Designing a minibinder against Grifola frondosa chitinase

This site on the chitinase from Grifola frondosa poses a mixed chemical problem. A strand offers backbone hydrogen bonds, neighbouring helices present nonpolar side chains among glutamines, and acidic residues lie to one side. A binder has to cover the nonpolar surface without leaving buried polar groups short of partners.

Target sequence, possibly one domain of the enzyme: MALAFLLSSKPFDQAAAWAALPADQRATIKSQYSSAGISIIVSAFGSTEEPTTQGVDPTSTANTMAQFVLNNGLDGIDVDYEDLDAMNAKNGAAEAWLTTFTQTLRTQLPKGQFILTHARQ

Starting minibinder, 85 residues: DRRLTAEVRPRNPGVEVGVWSLYDAETDTAYVLADLRIRLRSGRIRDFLMIVPVEMNGRDEATAVATFRDPDGRVYTFDVTARLN

Modelled complex:
């Protein structure tokens, strides 16, 4: 199950709603889903975000998003990167941005403990 | 013992809904947890969680209207009902 979306500047919509819950309610909900074999993750960016094109720093963004996952008891993050202008430029900037972002996420969200996926549209 | 039940009725096509609920007696709030299954324009099926806090305010039944925006930018509207039995 994914909470849409964690934006480069802030949590939005359901990511914000999850963070606004009392911590004991987050734990109870997570326990219910876990007992059914369902992980709860956050989905980052979405169709309105252009982090590479807008010059957003991948390292600071990844650190902020990793802390959101840790501080809110989530099982991981799905990277829904849709900066089409950067991707269509085909100059390597989107790939480098995502590589730095993903590597930085993994420094705080170890493989084998946290889900990290990339959504492809 | 009172039991919480909930319904989530989509106003829009293109979404399947599973419902969970959690009652917080200290705040008299029903947390309606909607599991939204949505087919994106790419054909990919995604599962999203929508959290709808419904304040009961001493009532045995309360309603809310909730909205969800998917990754394609489509907006879904839902009629949410929570009942304490």
């Amino acid at each position: 199950m994914a909470l849409a979306f964690l934006l480069s500047s802030k949590p939005f919509d359901q990511a914000a709603a999850w963070a606004a819950l009392p911590a004991d309610q987050r734990a109870t909900i997570k326990s219910q889903y876990s007992s059914a074999g369902i992980s709860i993750i956050v989905s980052a960016f979405g169709s309105t975000e252009e982090p590479t094109t807008q010059g957003v720093d991948p390292t600071s963004t990844a650190n902020t998003m990793a802390q959101f996952v840790l501080n809110n008891g989530l099982d991981g993050i799905d990277v829904d990167y849709e900066d089409l202008d950067a991707m269509n430029a085909k100059n390597g900037a989107a790939e480098a941005w995502l590589t730095t972002f993903t590597q930085t996420l993994r420094t705080q969200l170890p493989k084998g403990q946290f889900i990290l996926t990339h959504a492809r549209q | 013992d009172r039991r919480l039940t909930a319904e989530v009725r989509p106003r829009n096509p293109g979404v399947e809904v599973g419902v969970w609920s959690l009652y917080d007696a200290e705040t008299d709030t029903a947390y309606v947890l909607a599991d939204l299954r949505i087919r994106l324009r790419s054909g990919r099926i995604r599962d999203f969680l929508m959290i709808v806090p419904v304040e009961m305010n001493g009532r045995d039944e309360a309603t809310a209207v909730a909205t969800f925006r998917d990754p394609d930018g489509r907006v879904y509207t839902f009629d949410v009902t929570a009942r304490l039995n």

All structures here are predicted, and all outcomes are computed from their interfaces rather than measured.

At the start, binder strand 4 pairs with the backbone of target Ala2, strands 2 and 3 lie against the target's helical surface, and strand 5 reaches target Ala4 and Gln14. Each candidate carries script-chosen mutations and is compared with the reference, the best design so far. Its mutations are carried forward only if it becomes the reference.

Candidate 1 makes M50G and I51V in strand 4. Binder Met50 rests against target Gln14, while Ile51 hydrogen-bonds to that glutamine through its backbone and touches target Trp18 and Leu21. The candidate ranks lower. Glycine hardly reaches Gln14, and valine keeps the hydrogen bond but loses Trp18, suggesting that the smaller residues leave this surface underfilled.

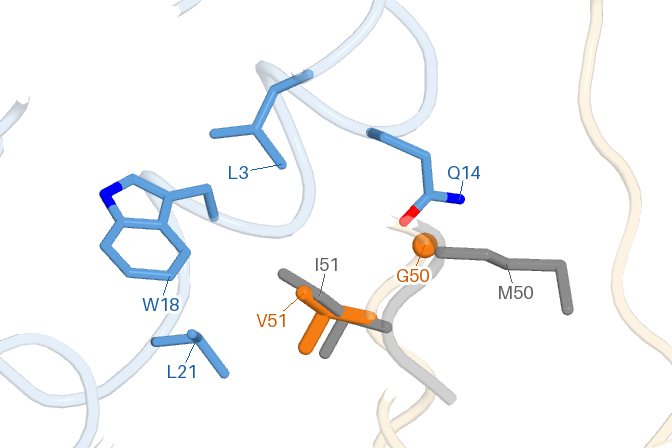
I51V and M50G near target Gln14, Trp18 and Leu21, with old side chains gray, new ones orange and target residues blue. Only one of the repeated predictions is pictured each time, with dashes for its possible hydrogen bonds; the description keeps to bonds found in a majority of the models.

Candidate 2 combines L33R, D35E and D47Y. On binder strand 3, Leu33 touches target Ile29, and Asp35 touches target Met1 and hydrogen-bonds to target Tyr33. Binder Asp47 also meets Met1 and pairs with the Ala2 backbone. The result ranks below the reference. These contacts persist and the arginine adds a hydrogen bond to target Gln32, but binder Trp20 and Leu22 lose helix contacts. The longer side chains may disturb their neighbours' packing.

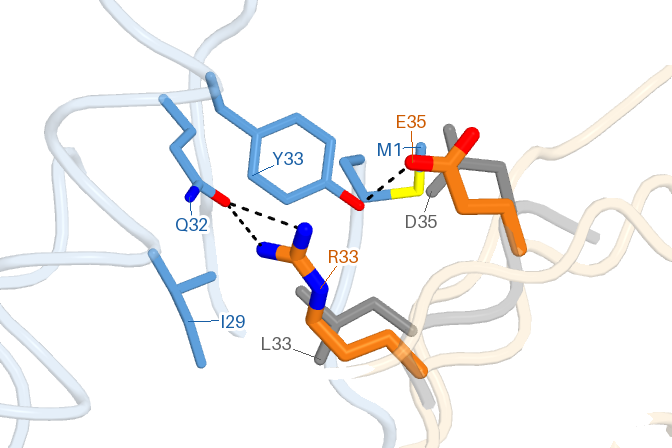
D35E and L33R beside target Met1, Ile29, Gln32 and Tyr33.

In candidate 3, G18S changes a strand 2 residue with no stable contact, D35P replaces the partner of target Met1 and Tyr33, and M50L alters the side chain against target Gln14. It ranks lower. Proline retains only Met1, and leucine just grazes Gln14. Proline also lacks the backbone NH used in sheet pairing, so strand distortion could contribute.

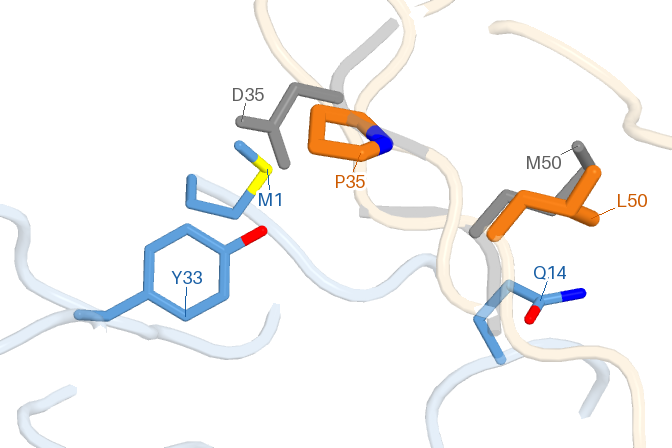
D35P and M50L with target Met1, Gln14 and Tyr33.

Candidate 4 pairs Y31W with P71K. Binder Tyr31, on strand 3, lies against target Leu21 and Gln25, while the loop residue Pro71 touches target Phe5 and makes a backbone hydrogen bond to target Ser47. The ranking is essentially unchanged. Tryptophan keeps the same partners, and lysine adds salt bridges to target Asp80 and Glu82. The cost of desolvating those charges, or packing lost elsewhere, may cancel the gain.

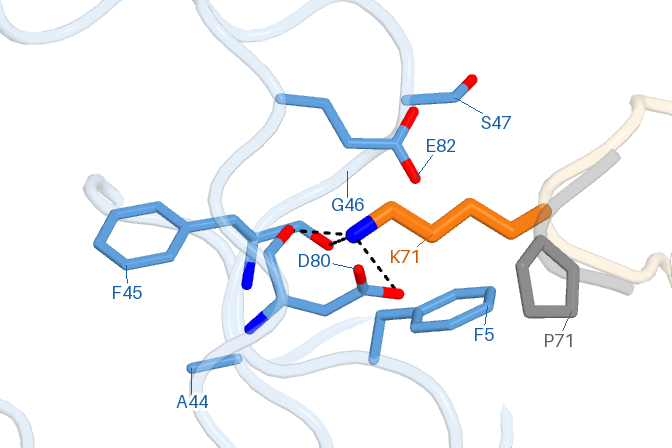
P71K among target Phe5, Ser47, Asp80 and Glu82.

Candidate 5 places F68T and R69T in strand 5, where binder Phe68 covers target Ala4 and Gln14 and Arg69 only brushes target Asp13. It ranks higher and becomes the reference. Both threonines hydrogen-bond to Asp13, Thr69 through its backbone. Threonine suits strands and offers a hydroxyl to a carboxylate, a plausible benefit, though neither mutation can be credited alone.

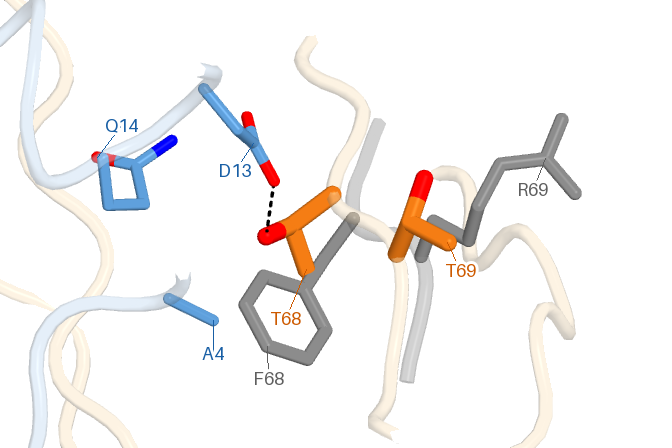
F68T and R69T beside target Ala4, Asp13 and Gln14.

Candidate 6 brings W20M and L22F to strand 2. Binder Trp20 spans target Gln32, Tyr33 and Ala36, and Leu22 meets target Ile29. This pair ranks lower. Methionine holds only Tyr33, while phenylalanine touches Ile29 and target Gln25. Reduced coverage of the helix or an awkward fit of the new ring could be responsible.

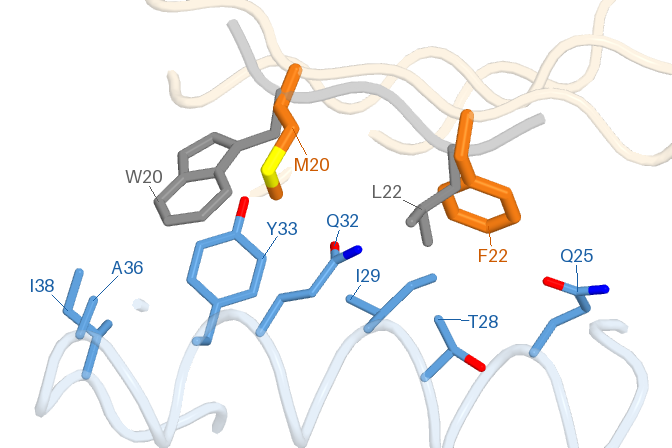
L22F and W20M along target Gln25, Ile29, Gln32, Tyr33 and Ala36.

Candidate 7 carries S21H, R44N and F48N. Binder Ser21 grazes target Gln32, Arg44 skims target Ala119 and Arg120, and Phe48, on strand 4, covers target Ala2 and Ala4. It ranks about level with the reference. All the new side chains make only marginal contact, and binder Arg46 switches its salt bridge from target Asp78 to Asp80. The ring at position 48 appears dispensable.

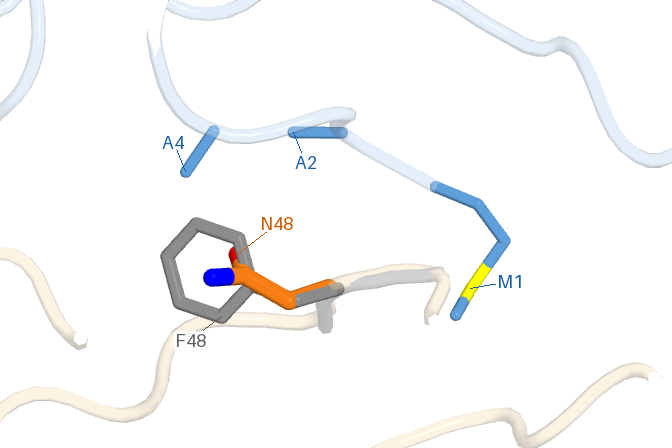
F48N opposite target Met1, Ala2 and Ala4.

Candidate 8 introduces L33D, D35Y and T69L, replacing the leucine on target Ile29, the aspartate at target Met1 and Tyr33, and the threonine whose backbone bonds to target Asp13. It ranks far lower, and the prediction cannot place the binder reliably. A carboxylate facing Ile29 and a bulky ring at position 35 are both plausible causes.

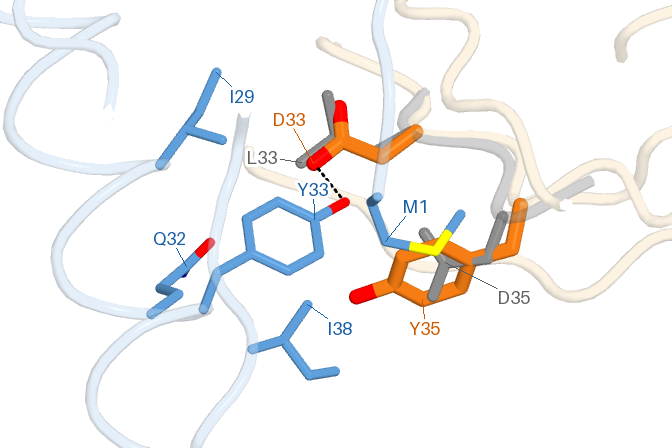
D35Y and L33D with target Met1, Ile29 and Tyr33.

Candidate 9 makes D1Q, W20R and T68F. Binder Asp1 has no regular partner, Trp20 covers target Gln32, Tyr33 and Ala36, and Thr68 bonds to target Asp13. The ranking barely moves. Arginine touches only Tyr33, phenylalanine returns to target Gln14, and both strand 5 bonds to Asp13 disappear. Tryptophan seems replaceable, although opposing effects may be hidden in this combination.

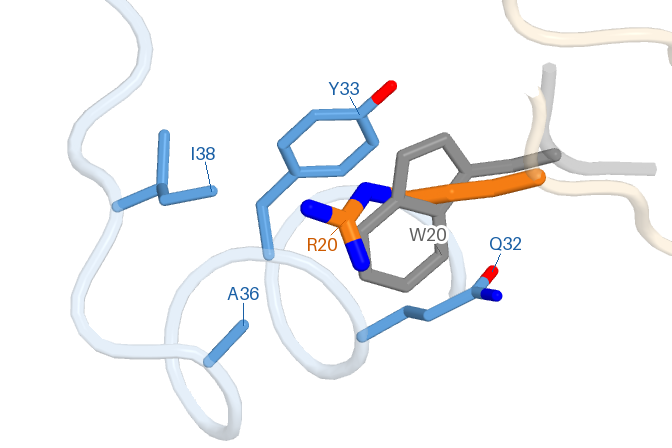
W20R near target Gln32, Tyr33 and Ala36.

Candidate 10 has I51T and P71I. Binder Ile51 contacts target Gln14, Trp18 and Leu21, and Pro71 contacts target Phe5 and Ser47. It roughly ties with the reference. Threonine keeps just the backbone bond to Gln14, and the new isoleucine shifts to target Ala4. Fresh packing by binder Leu49 and Thr69 may offset the losses.

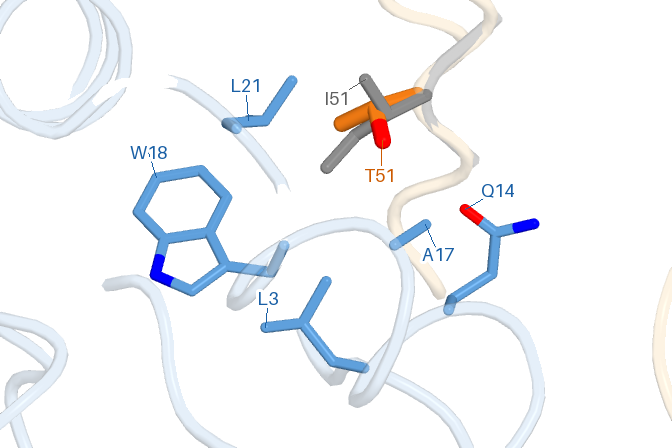
I51T beside target Gln14, Trp18 and Leu21.

Candidate 11 puts F48Y and L49Y in strand 4. Binder Phe48 lies over target Ala2 and Ala4, while Leu49 pairs with the Ala2 backbone and nestles among target Met1, Leu3 and Ile40. The candidate ranks much lower, with no dependable binding geometry. The leucine's nonpolar niche probably accommodates a larger, hydroxyl-bearing ring poorly, but F48Y may also contribute.

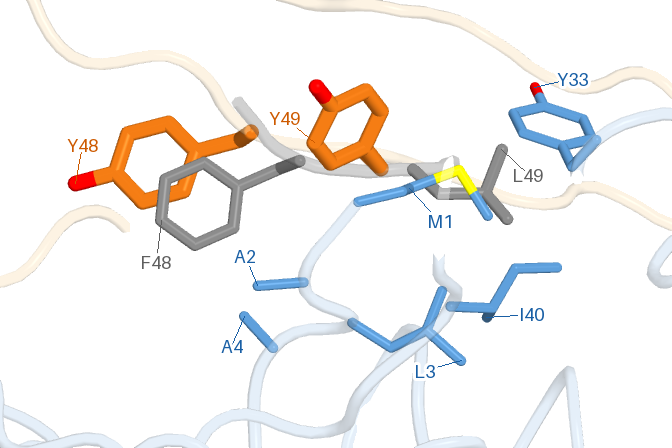
L49Y and F48Y with target Met1, Ala2, Leu3, Ala4 and Ile40.

Candidate 12 combines L40F, R44K and M50I. Binder Leu40, on strand 3, makes no lasting contact, Arg44 skims target Ala119 and Arg120, and Met50 rests on target Gln14. It falls far below the reference. Yet isoleucine still touches Gln14, lysine gains a hydrogen bond to the Arg120 backbone, and phenylalanine finds no steady partner. The contacts do not explain the drop.

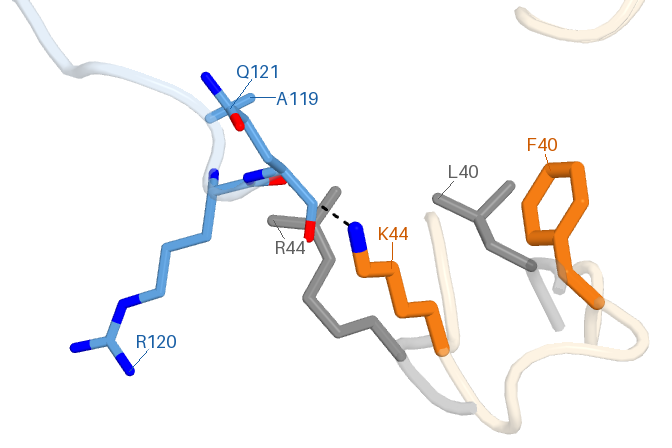
R44K and L40F with target Ala119, Arg120 and Gln121.

In candidate 13, L40Y changes that same noncontacting leucine, R46Q replaces the strand 4 arginine bridging to target Asp78, and M50Q replaces the methionine on target Gln14. It ranks far lower, and its placement is uncertain. Losing a positive charge beside the target's acidic residues is one reasonable explanation, though the other mutations could matter as much.

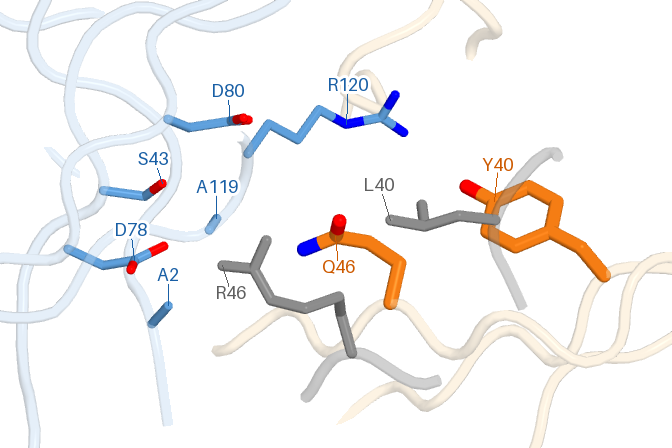
R46Q and L40Y, laid onto the earlier design's pose, with target Asp78, Asp80, Ala119 and Arg120.

Candidate 14 joins L33F, at the contact with target Ile29, to S42I, in a loop without steady target contact. The design ranks lower. Phenylalanine still meets Ile29, but the surrounding packing rearranges: binder Leu22 loses Ile29, and binder Leu49 trades target Ile40 for Tyr33. The ring may crowd a space that leucine fits.

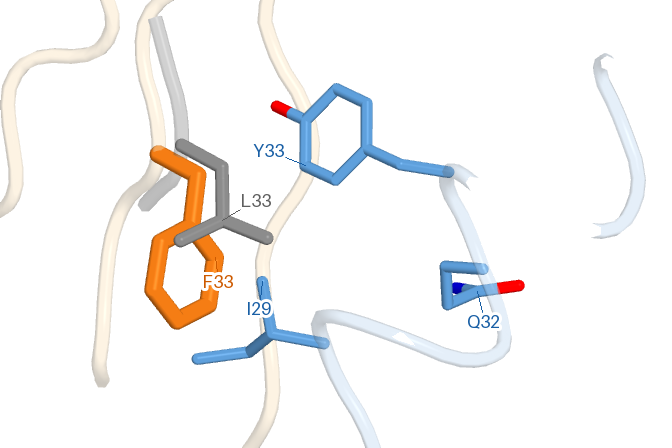
L33F facing target Ile29, Gln32 and Tyr33.

Candidate 15 makes D35R and M50H, changing the aspartate at target Met1 and Tyr33 and the methionine against target Gln14. A much lower ranking follows, with no trustworthy model of the complex. Arginine reverses the charge and adds length, while histidine replaces a flexible chain with a polar ring. Either might spoil the fit.

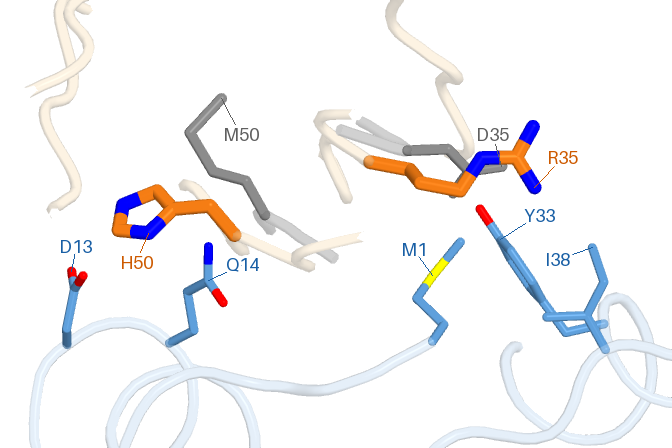
D35R and M50H with target Met1, Asp13, Gln14 and Tyr33.

Candidate 16 carries D47I, M50H and D72Q. Binder Asp47 touches target Met1 and pairs with Ala2, Met50 meets target Gln14, and the loop residue Asp72 grazes target Ser47. It too ranks far lower and has no well-defined placement. Sharing M50H with candidate 15 casts suspicion on histidine, without isolating it.

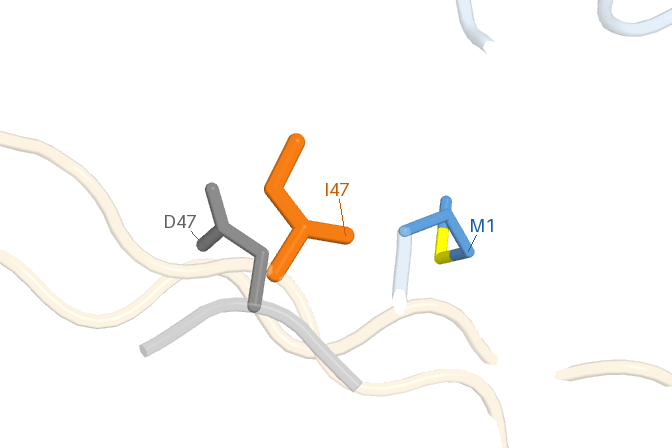
D47I next to target Met1.

Candidate 17 combines D1Q, F48N and Y76R. Binder Asp1 and Tyr76, the latter on strand 6, lack stable target contacts, while Phe48 covers target Ala2 and Ala4. It ranks higher and takes over as the reference. Asparagine only brushes the target strand, and the other new residues find no regular partners, so contacts leave the gain unexplained. The binder's more positive charge might suit the target's acidic patch.

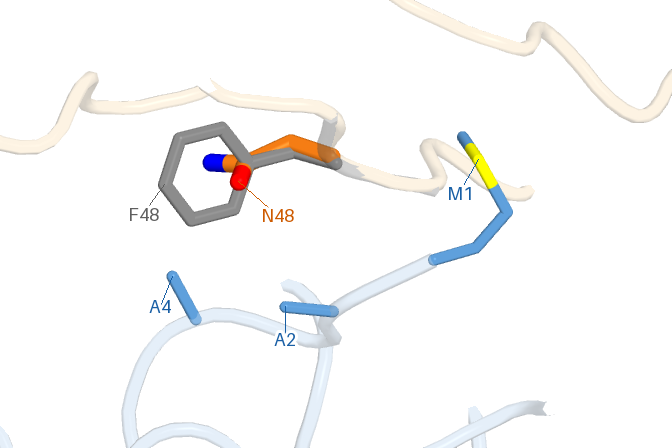
F48N alongside target Met1, Ala2 and Ala4.

Candidate 18 pairs W20R with R44N. Binder Trp20 covers target Gln32, Tyr33 and Ala36, and in this reference Arg44 touches target Arg120 and Gln121 and bonds to the Arg120 backbone. The pair ranks higher and is kept. The new arginine lies along Gln32 and Tyr33, while asparagine scarcely reaches Gln121. Arginine may pack with its long stem while keeping its charge in water. Both mutations also occur in candidates that tie with an earlier reference, so their value may depend on context.

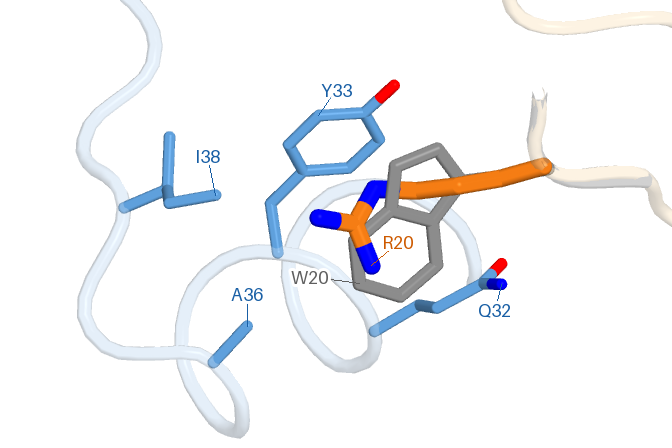
W20R against target Gln32, Tyr33 and Ala36.

Candidate 18 is the best design overall. It carries D1Q, W20R, R44N, F48N, F68T, R69T and Y76R, ranks far higher than the start, and has a confidently predicted interface.

Final sequence: QRRLTAEVRPRNPGVEVGVRSLYDAETDTAYVLADLRIRLRSGNIRDNLMIVPVEMNGRDEATAVATTTDPDGRVRTFDVTARLN

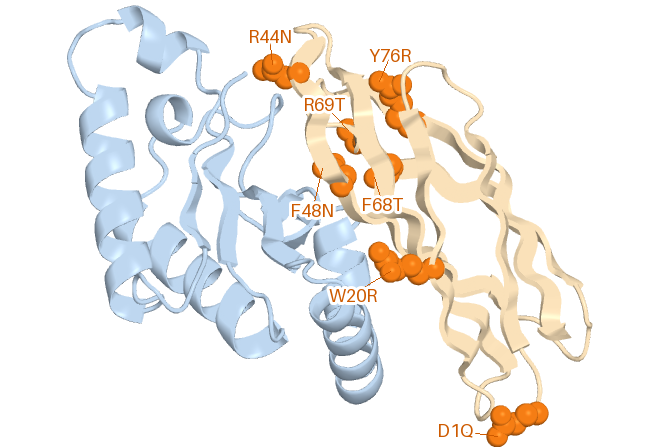
The whole final complex, with the target pale blue, the binder pale orange and side chains that differ from the start as orange spheres.

For this target, the predictions favor a binder whose strand 4 pairs with target Ala2 through positions 47 and 49 and bonds to target Gln14 through the backbone of position 51. They favor leucine at 49, among target Met1, Leu3, Tyr33 and Ile40, and leucines at 22 and 33 against target Ile29. A short aspartate at 35 suits target Tyr33, and a flexible methionine at 50 suits Gln14. Every candidate that changes one of these leucines, Asp35 or Met50 ranks lower, although always with other mutations present.

Around that core, the favored binder is polar, with Arg46 bridging target Asp78 and Asp80, threonines at 68 and 69 beside target Asp13, and arginine at 20 along the helix. Small polar residues suffice at 44 and 48, and extra salt bridges from position 71 bring no evident gain. The predictions argue against charge or an aromatic ring at 33, added bulk at 49, proline or longer side chains at 35, and replacing the methionine at 50.